Substitutions in a nanobody against LYR motif-containing protein 9

The starting design is a nanobody modelled against a largely helical surface of LYR motif-containing protein 9, from Percomorphaceae. Every structure and binding outcome here comes from computation rather than measurement.

Target sequence: MPPLPGAELIQTSVQLYRYLLRCCRQLPSAAMQQHYRHAIRQSYNSHSDEKDPERILLMINRAVADADWILEKFFCPGDLKKCL

Starting nanobody: QVQLQESGGGLVQAGGSLRLSCTASGRTDSINAMGWFRQAPGKDREFVAAIGMFLGVTDNAGSVKGRFTISRDNAKNTVYLQMNSLKPEDTAVYYCAASLGRGRRRVEDYNYWGQGTQVTVSS

Modelled complex:
């Protein structure tokens, strides 16, 4: 399952953070949402001082890929193709 | 433009433990996930474990769940496979792989591969 629409429009760390929090709200339990919200916040804080636009875009791609995988695991367990 | 180097393979007795390492070099900022696959003689390469490079989300094949743990060093572009309670059927060449895309379980999801390290588990 793809993440929420608009991932391709993300250009800044703040936009990425907001996007990941929207993805997090899709998770099926409050405990899971709390766990990944914490992980998202920690990852944002570790990367918030990055200023190189190319490195920011690579960080965004990496983060969106993780969000895709998490949502897919919990909404479409098993093979990605089964959830087309 | 990504190179992967595995280390840590060898011969070990059944019930024992071994830790594999894989270090990525080159344009490592583009790597979305790293993983381990294995190939036993006469068999297809099969998924073992993967880890995401932003949030550290892990995924393990059912056959190794509870025995193998994938992890990464936040500072070093290095992933590890801790293999506990090893069985003779774990004997295989273990390959490190790196993905630039979104999939994590299939061989075709991975863009770069190491040369492999032999793990042999004796009875």
């Amino acid at each position: 399952m793809p993440p929420l629409p608009g991932a391709e429009l993300i250009q800044t760390s703040v936009q990425l953070y907001r996007y990941l929090l929207r993805c997090c709200r899709q998770l099926p339990s409050a405990a899971m949402q709390q766990h990944y919200r914490h992980a998202i916040r920690q990852s944002y804080n570790s990367h918030s001082d990055e200023k190189d636009p190319e490195r920011i875009l690579l960080m965004i791609n990496r983060a969106v890929a993780d969000a895709d995988w998490i949502l897919e695991k919990f909404f479409c367990p098993g093979d990605l193709k089964k959830c087309l | 433009q990504v190179q992967l180097q595995e280390s840590g393979g060898g011969l070990v007795q059944a019930g024992g433990s071994l830790r594999l390492s894989c270090t990525a070099s080159g344009r490592t900022d583009s790597i979305n996930a790293m993983g381990w696959f294995r190939q036993a003689p006469g068999k297809d390469r099969e998924f073992v474990a993967a880890i995401g490079m932003f949030l550290g989300v892990t995924d393990n094949a059912g056959s190794v769940k509870g025995r193998f743990t994938i992890s990464r060093d936040n500072a070093k572009n290095t992933v590890y496979l801790q293999m506990n309670s090893l069985k003779p059927e774990d004997t295989a060449v273990y390959y490190c792989a790196a993905s630039l895309g979104r999939g994590r379980r299939r061989v075709e999801d991975y863009n770069y591969w190491g040369q492999g390290t032999q793990v042999t588990v004796s009875s």

Numbering runs sequentially along each chain. In the binder's CDR2, F54 lies among target S43, H47, M59, R62 and A63, L55 meets target A39, I40 and D66, and V57 rests on target W69 and I70. CDR1 makes backbone hydrogen bonds with target R62, while CDR3's R102 and R104 form salt bridges with target D68 and D66, respectively. This design is the current lead until a mutant surpasses it.

The predicted outcome for F54V, compared with the current lead, is a loss of binding. The binder's phenylalanine spans from target S43 and H47 to R62 and A63, and with valine the nanobody cannot be placed reliably. A short, branched side chain probably cannot reach across this site.

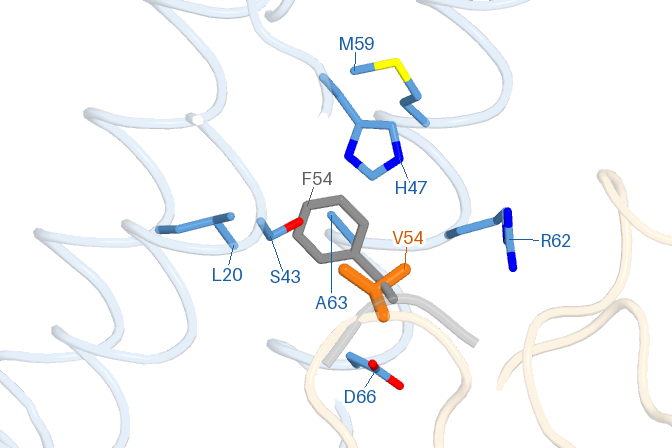
Binder F54V near target S43, H47 and R62, with the old side chain gray, the new one orange and target residues blue. In every panel, a dashed line is a polar contact in that particular model; the description keeps to bonds found in a majority of the models.

Swapped into the current lead, R102S leaves predicted binding about the same. Serine gives up the salt bridge to target D68 but still touches A65, while binder F54 and V57 gain contacts with target D66 and Y36, respectively. These may offset the lost charge pair. The substitution is not kept.

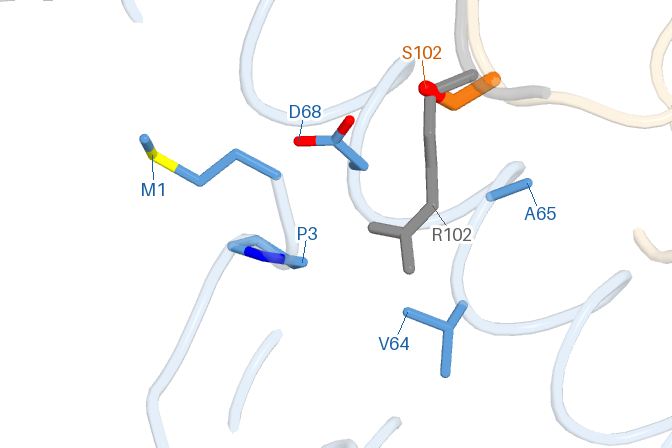
Binder R102S near target A65 and D68.

With F54Q/D59E/G101Y on the binder, predicted binding goes up. Glutamine trades some of the ring's packing for hydrogen bonds to target S43 and R62, and the longer glutamate adds a hydrogen bond to target W69. The CDR3 tyrosine finds no consistent partner. Binder L55 gains target I70, while binder I31 and M53 lose their interactions with target R62. The new hydrogen bonds are a plausible explanation, although no substitution is tested alone. All three carry forward in the new current lead.

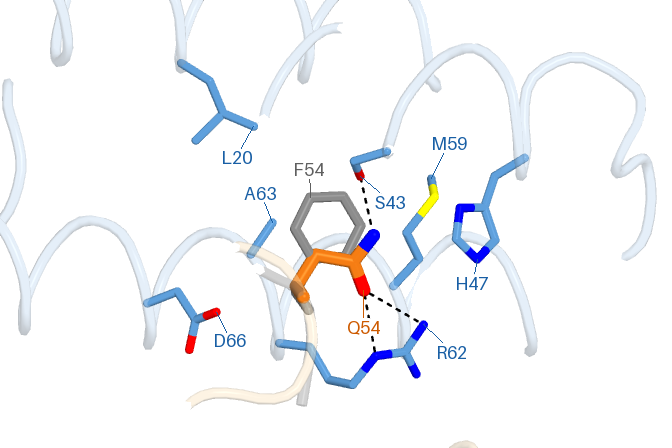
Binder F54Q near target S43, H47, R62 and D66.

When introduced into this lead, I31E/L55M/R102V severely impairs predicted binding. Binder I31 only grazes target R62, but L55 nestles against target I40, D66 and I70, and R102 pairs with target D68. The mutant has no dependable placement, so the effects of altered packing and charge cannot be separated.

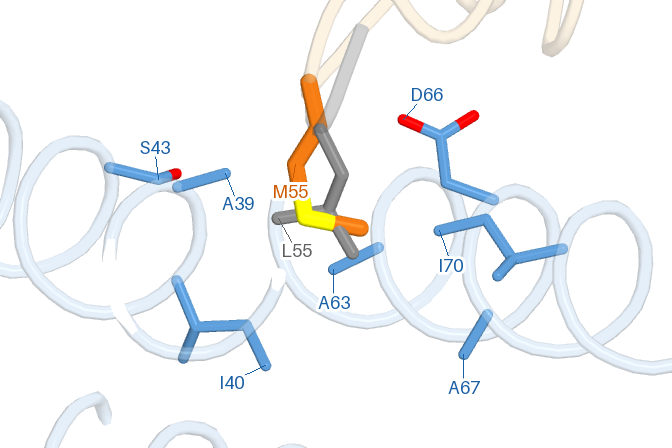
Binder L55M near target I40, D66 and I70.

R102M makes the binder much less sticky in the prediction. The arginine's salt bridge to target D68 gives way to a methionine that only brushes target A65 and D68. Since serine is tolerated here in the starting design, the need for arginine may depend on the surrounding sequence, or on what replaces it.

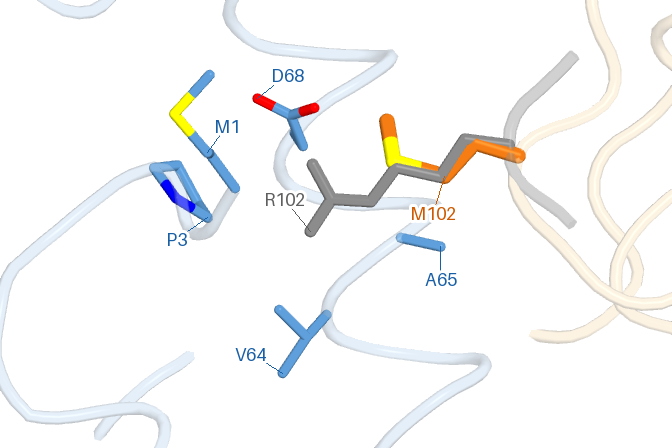
Binder R102M near target A65 and D68.

As for D29N/I51L/L55R, predicted binding suffers badly. In the current lead, binder D29 contacts target L58 and R62, and binder I51 hardly reaches target W69. No reliable complex emerges for the mutant. Placing a charged arginine beside target I40 and I70 could be costly, but the other substitutions may contribute.

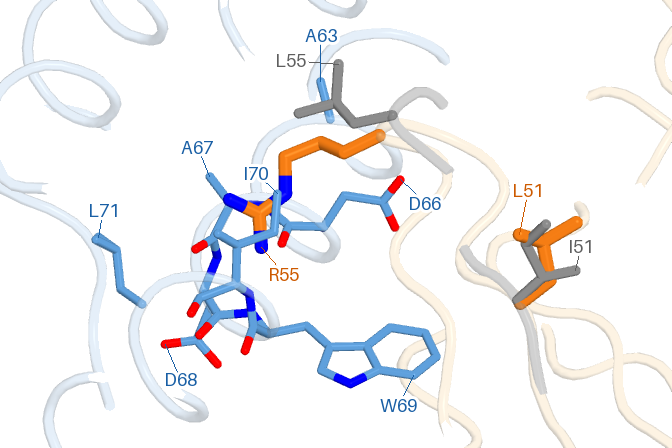
Binder L55R and I51L, overlaid on the earlier design's pose, near target D66, W69 and I70.

Against the current lead, the computed outcome for L55G is a large loss. Glycine removes the side chain that sits against target I40 and I70, and the binder no longer settles into a clear position. Lost hydrophobic packing and a more flexible loop are both likely causes.

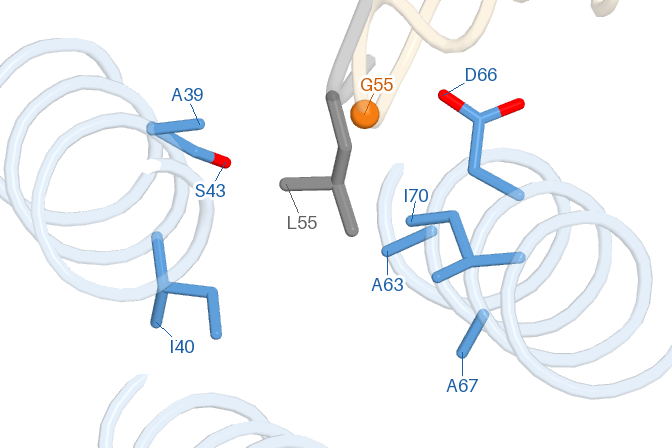
Binder L55G, overlaid on the earlier design's pose, near target I40, D66 and I70.

Placed in the current lead, I31W/T58E/R102K sharply weakens predicted binding. Beforehand, binder I31 skims target R62, binder T58 makes a backbone hydrogen bond with target K73, and binder R102 bridges to target D68. Afterwards, the arrangement is uncertain. Lysine preserves the positive charge, but with added bulk and a new acid elsewhere, it cannot be judged separately.

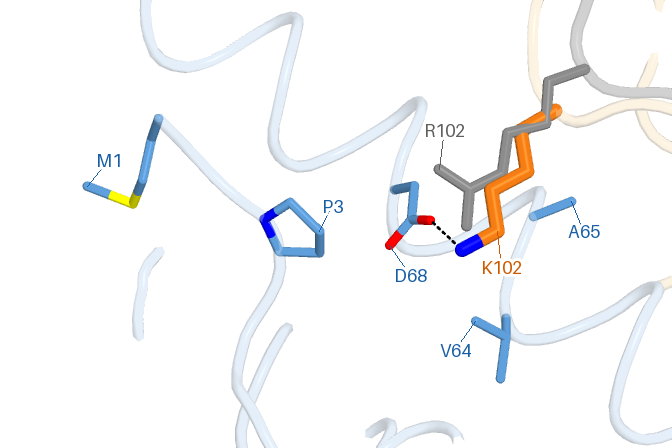
Binder R102K near target A65 and D68.

With S30E/V57Y/R104V, predicted binding falls steeply. Binder S30 lies at the margin near target L58, binder V57 fits against target D66, W69 and I70, and binder R104 pairs in this lead with target D68 and E72. The mutant yields no trustworthy model. Crowding by tyrosine and the loss of salt bridges are both possible reasons.

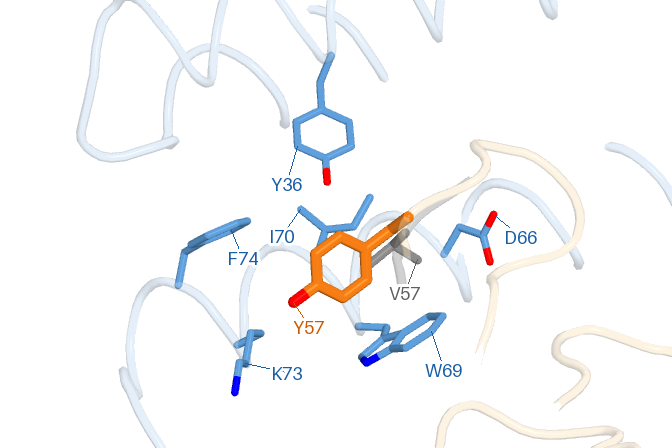
Binder V57Y near target D66, W69 and I70.

Introduced into CDR1, N32Y greatly impairs predicted binding. The small asparagine lies against target R62, and with tyrosine the binder has no well-defined placement. There may be too little room for an aromatic ring.

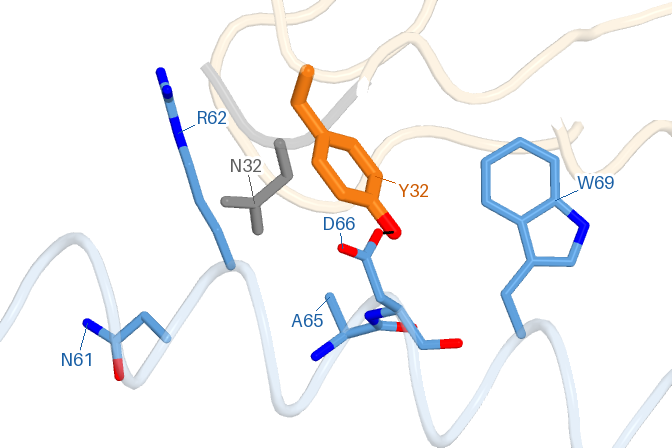
Binder N32Y near target N61, R62 and A65.

A33Y renders the binder less sticky in the model. Alanine scarcely meets target W69, whereas tyrosine contacts both W69 and A65 and hydrogen bonds to the latter's backbone. Binder N32 shifts from target R62 to N61 and A65, binder G56 gains a backbone hydrogen bond with target D66, and binder E59 loses its hydrogen bond to target W69. The added contacts apparently do not repay the disturbance to existing ones.

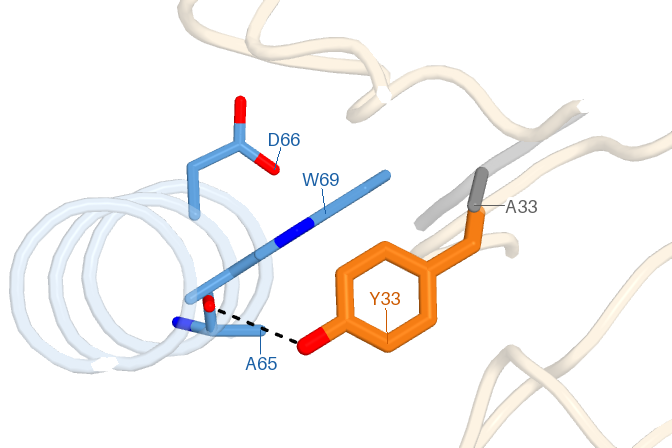
Binder A33Y near target A65, D66 and W69.

In the case of V57I, predicted binding suffers heavily. Valine sits against target D66, W69 and I70, and although isoleucine is only one methylene larger, the complex becomes uncertain. This suggests a close fit in which shape matters as well as hydrophobicity.

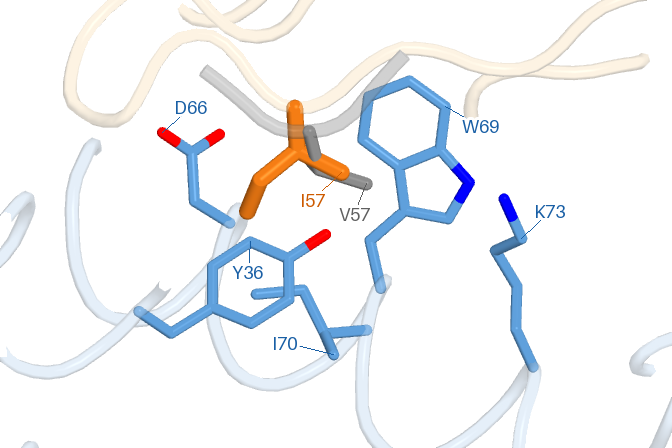
Binder V57I near target D66, W69 and I70.

The expected result of R102I, relative to the current lead, is a large loss of binding. Isoleucine cannot form the salt bridge to target D68, and no convincing pose remains. As with methionine, a hydrophobic side chain seems a poor partner for this acidic patch.

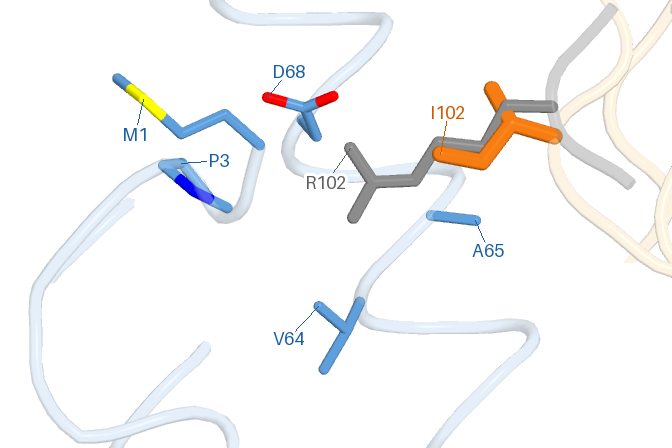
Binder R102I near target A65 and D68.

Swapped into the current lead, L55V strongly reduces modelled binding. Leucine reaches target I40, D66 and I70, while the valine mutant cannot be positioned with confidence. Together with the glycine result, this suggests that the site needs leucine's reach and shape.

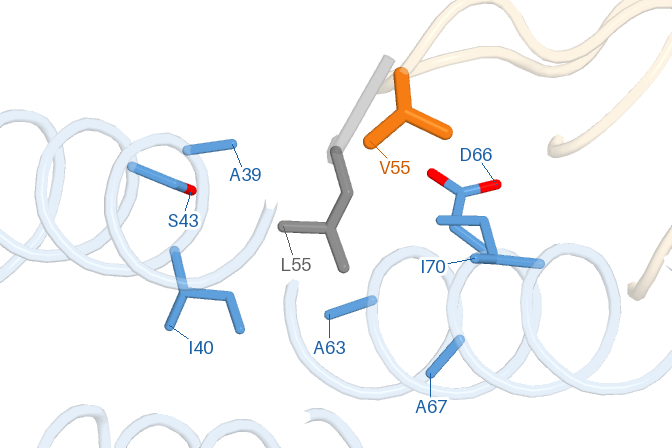
Binder L55V near target I40, D66 and I70.

With R104P on the binder, predicted binding goes down. Arginine's salt bridges to target D68 and E72 disappear, and proline makes no lasting contact. The missing charge probably matters, and proline may also constrain CDR3.

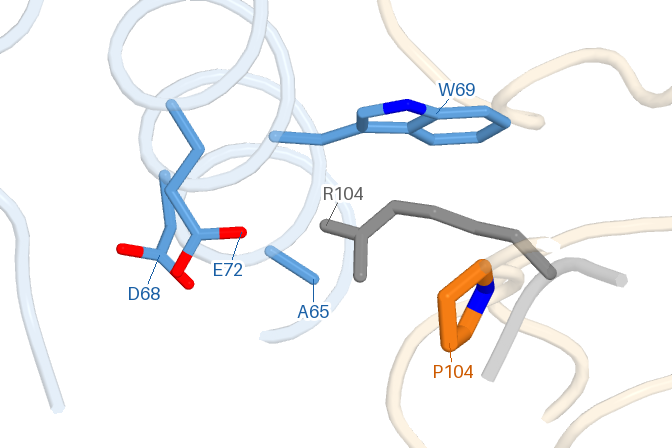
Binder R104P near target D68, W69 and E72.

When introduced into the current lead, Q54E improves predicted binding. Glutamate keeps the hydrogen bond to target S43 and the backbone hydrogen bond with D66, turns the hydrogen bond to target R62 into a salt bridge, and adds a hydrogen bond to target H47. It also lies snugly against target S43 and H47. Because the two side chains are nearly the same size, a negative charge beside arginine and histidine is the likely advantage. This mutant becomes the current lead.

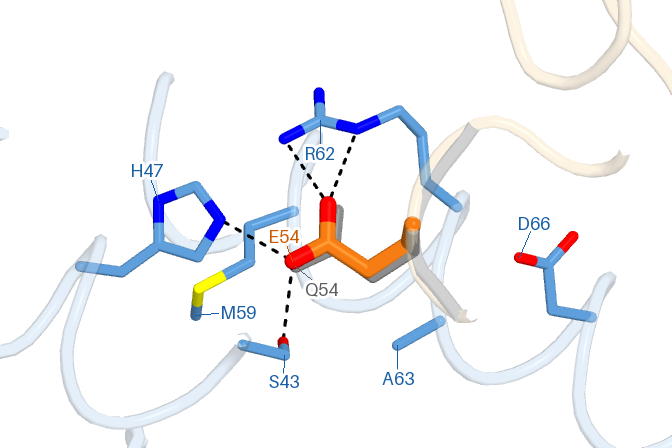
Binder Q54E near target S43, H47 and R62.

V57L/E59D/R104L leaves the binder far less sticky by prediction. Binder L57 keeps target W69 and I70 but exchanges D66 for K73 and F74. The shorter binder D59 loses the hydrogen bond to target W69, and binder L104 loses the salt bridge to target E72. New CDR1 backbone hydrogen bonds with target R62, and a contact between binder R102 and target W69, apparently fail to compensate. No single substitution can be blamed, and none is kept.

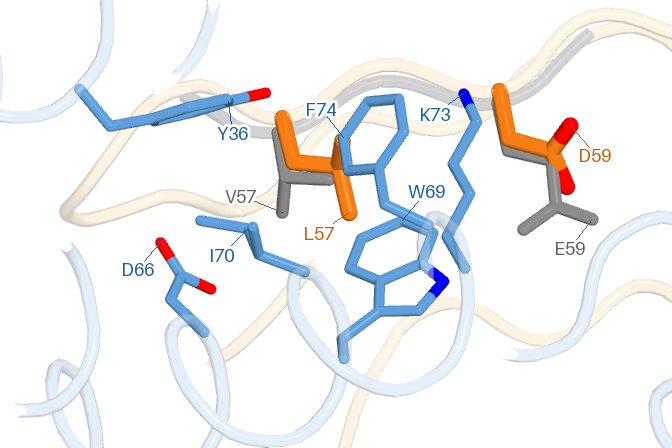
Binder V57L and E59D near target W69, I70, K73 and F74.

The best design overall is the Q54E mutant, which differs from the start by F54E/D59E/G101Y. It is predicted to bind far better than the starting design, and its interface is modelled with confidence.

Final nanobody: QVQLQESGGGLVQAGGSLRLSCTASGRTDSINAMGWFRQAPGKDREFVAAIGMELGVTENAGSVKGRFTISRDNAKNTVYLQMNSLKPEDTAVYYCAASLYRGRRRVEDYNYWGQGTQVTVSS

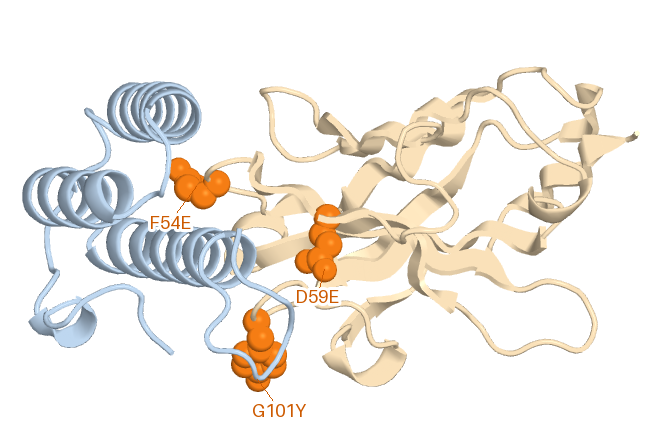
The final complex, with the target pale blue, the binder pale orange and the side chains that differ from the start as orange spheres.

Against this target, the predictions favor an interface centered on CDR2. At binder position 54 they prefer glutamate, which engages target S43, H47 and R62. Beside it they favor closely fitted hydrophobic side chains: binder L55 against target I40 and I70, and binder V57 against target W69 and I70. Glutamate at binder position 59 can hydrogen bond to target W69, although its benefit, like that of binder Y101, is never isolated. In CDR3, they favor arginines at 102 and 104 facing the target's acidic D68 and E72. They disfavor shortening binder L55, enlarging V57, placing valine at 54 or tyrosine at 32 or 33, and exchanging either of those arginines for a nonpolar residue.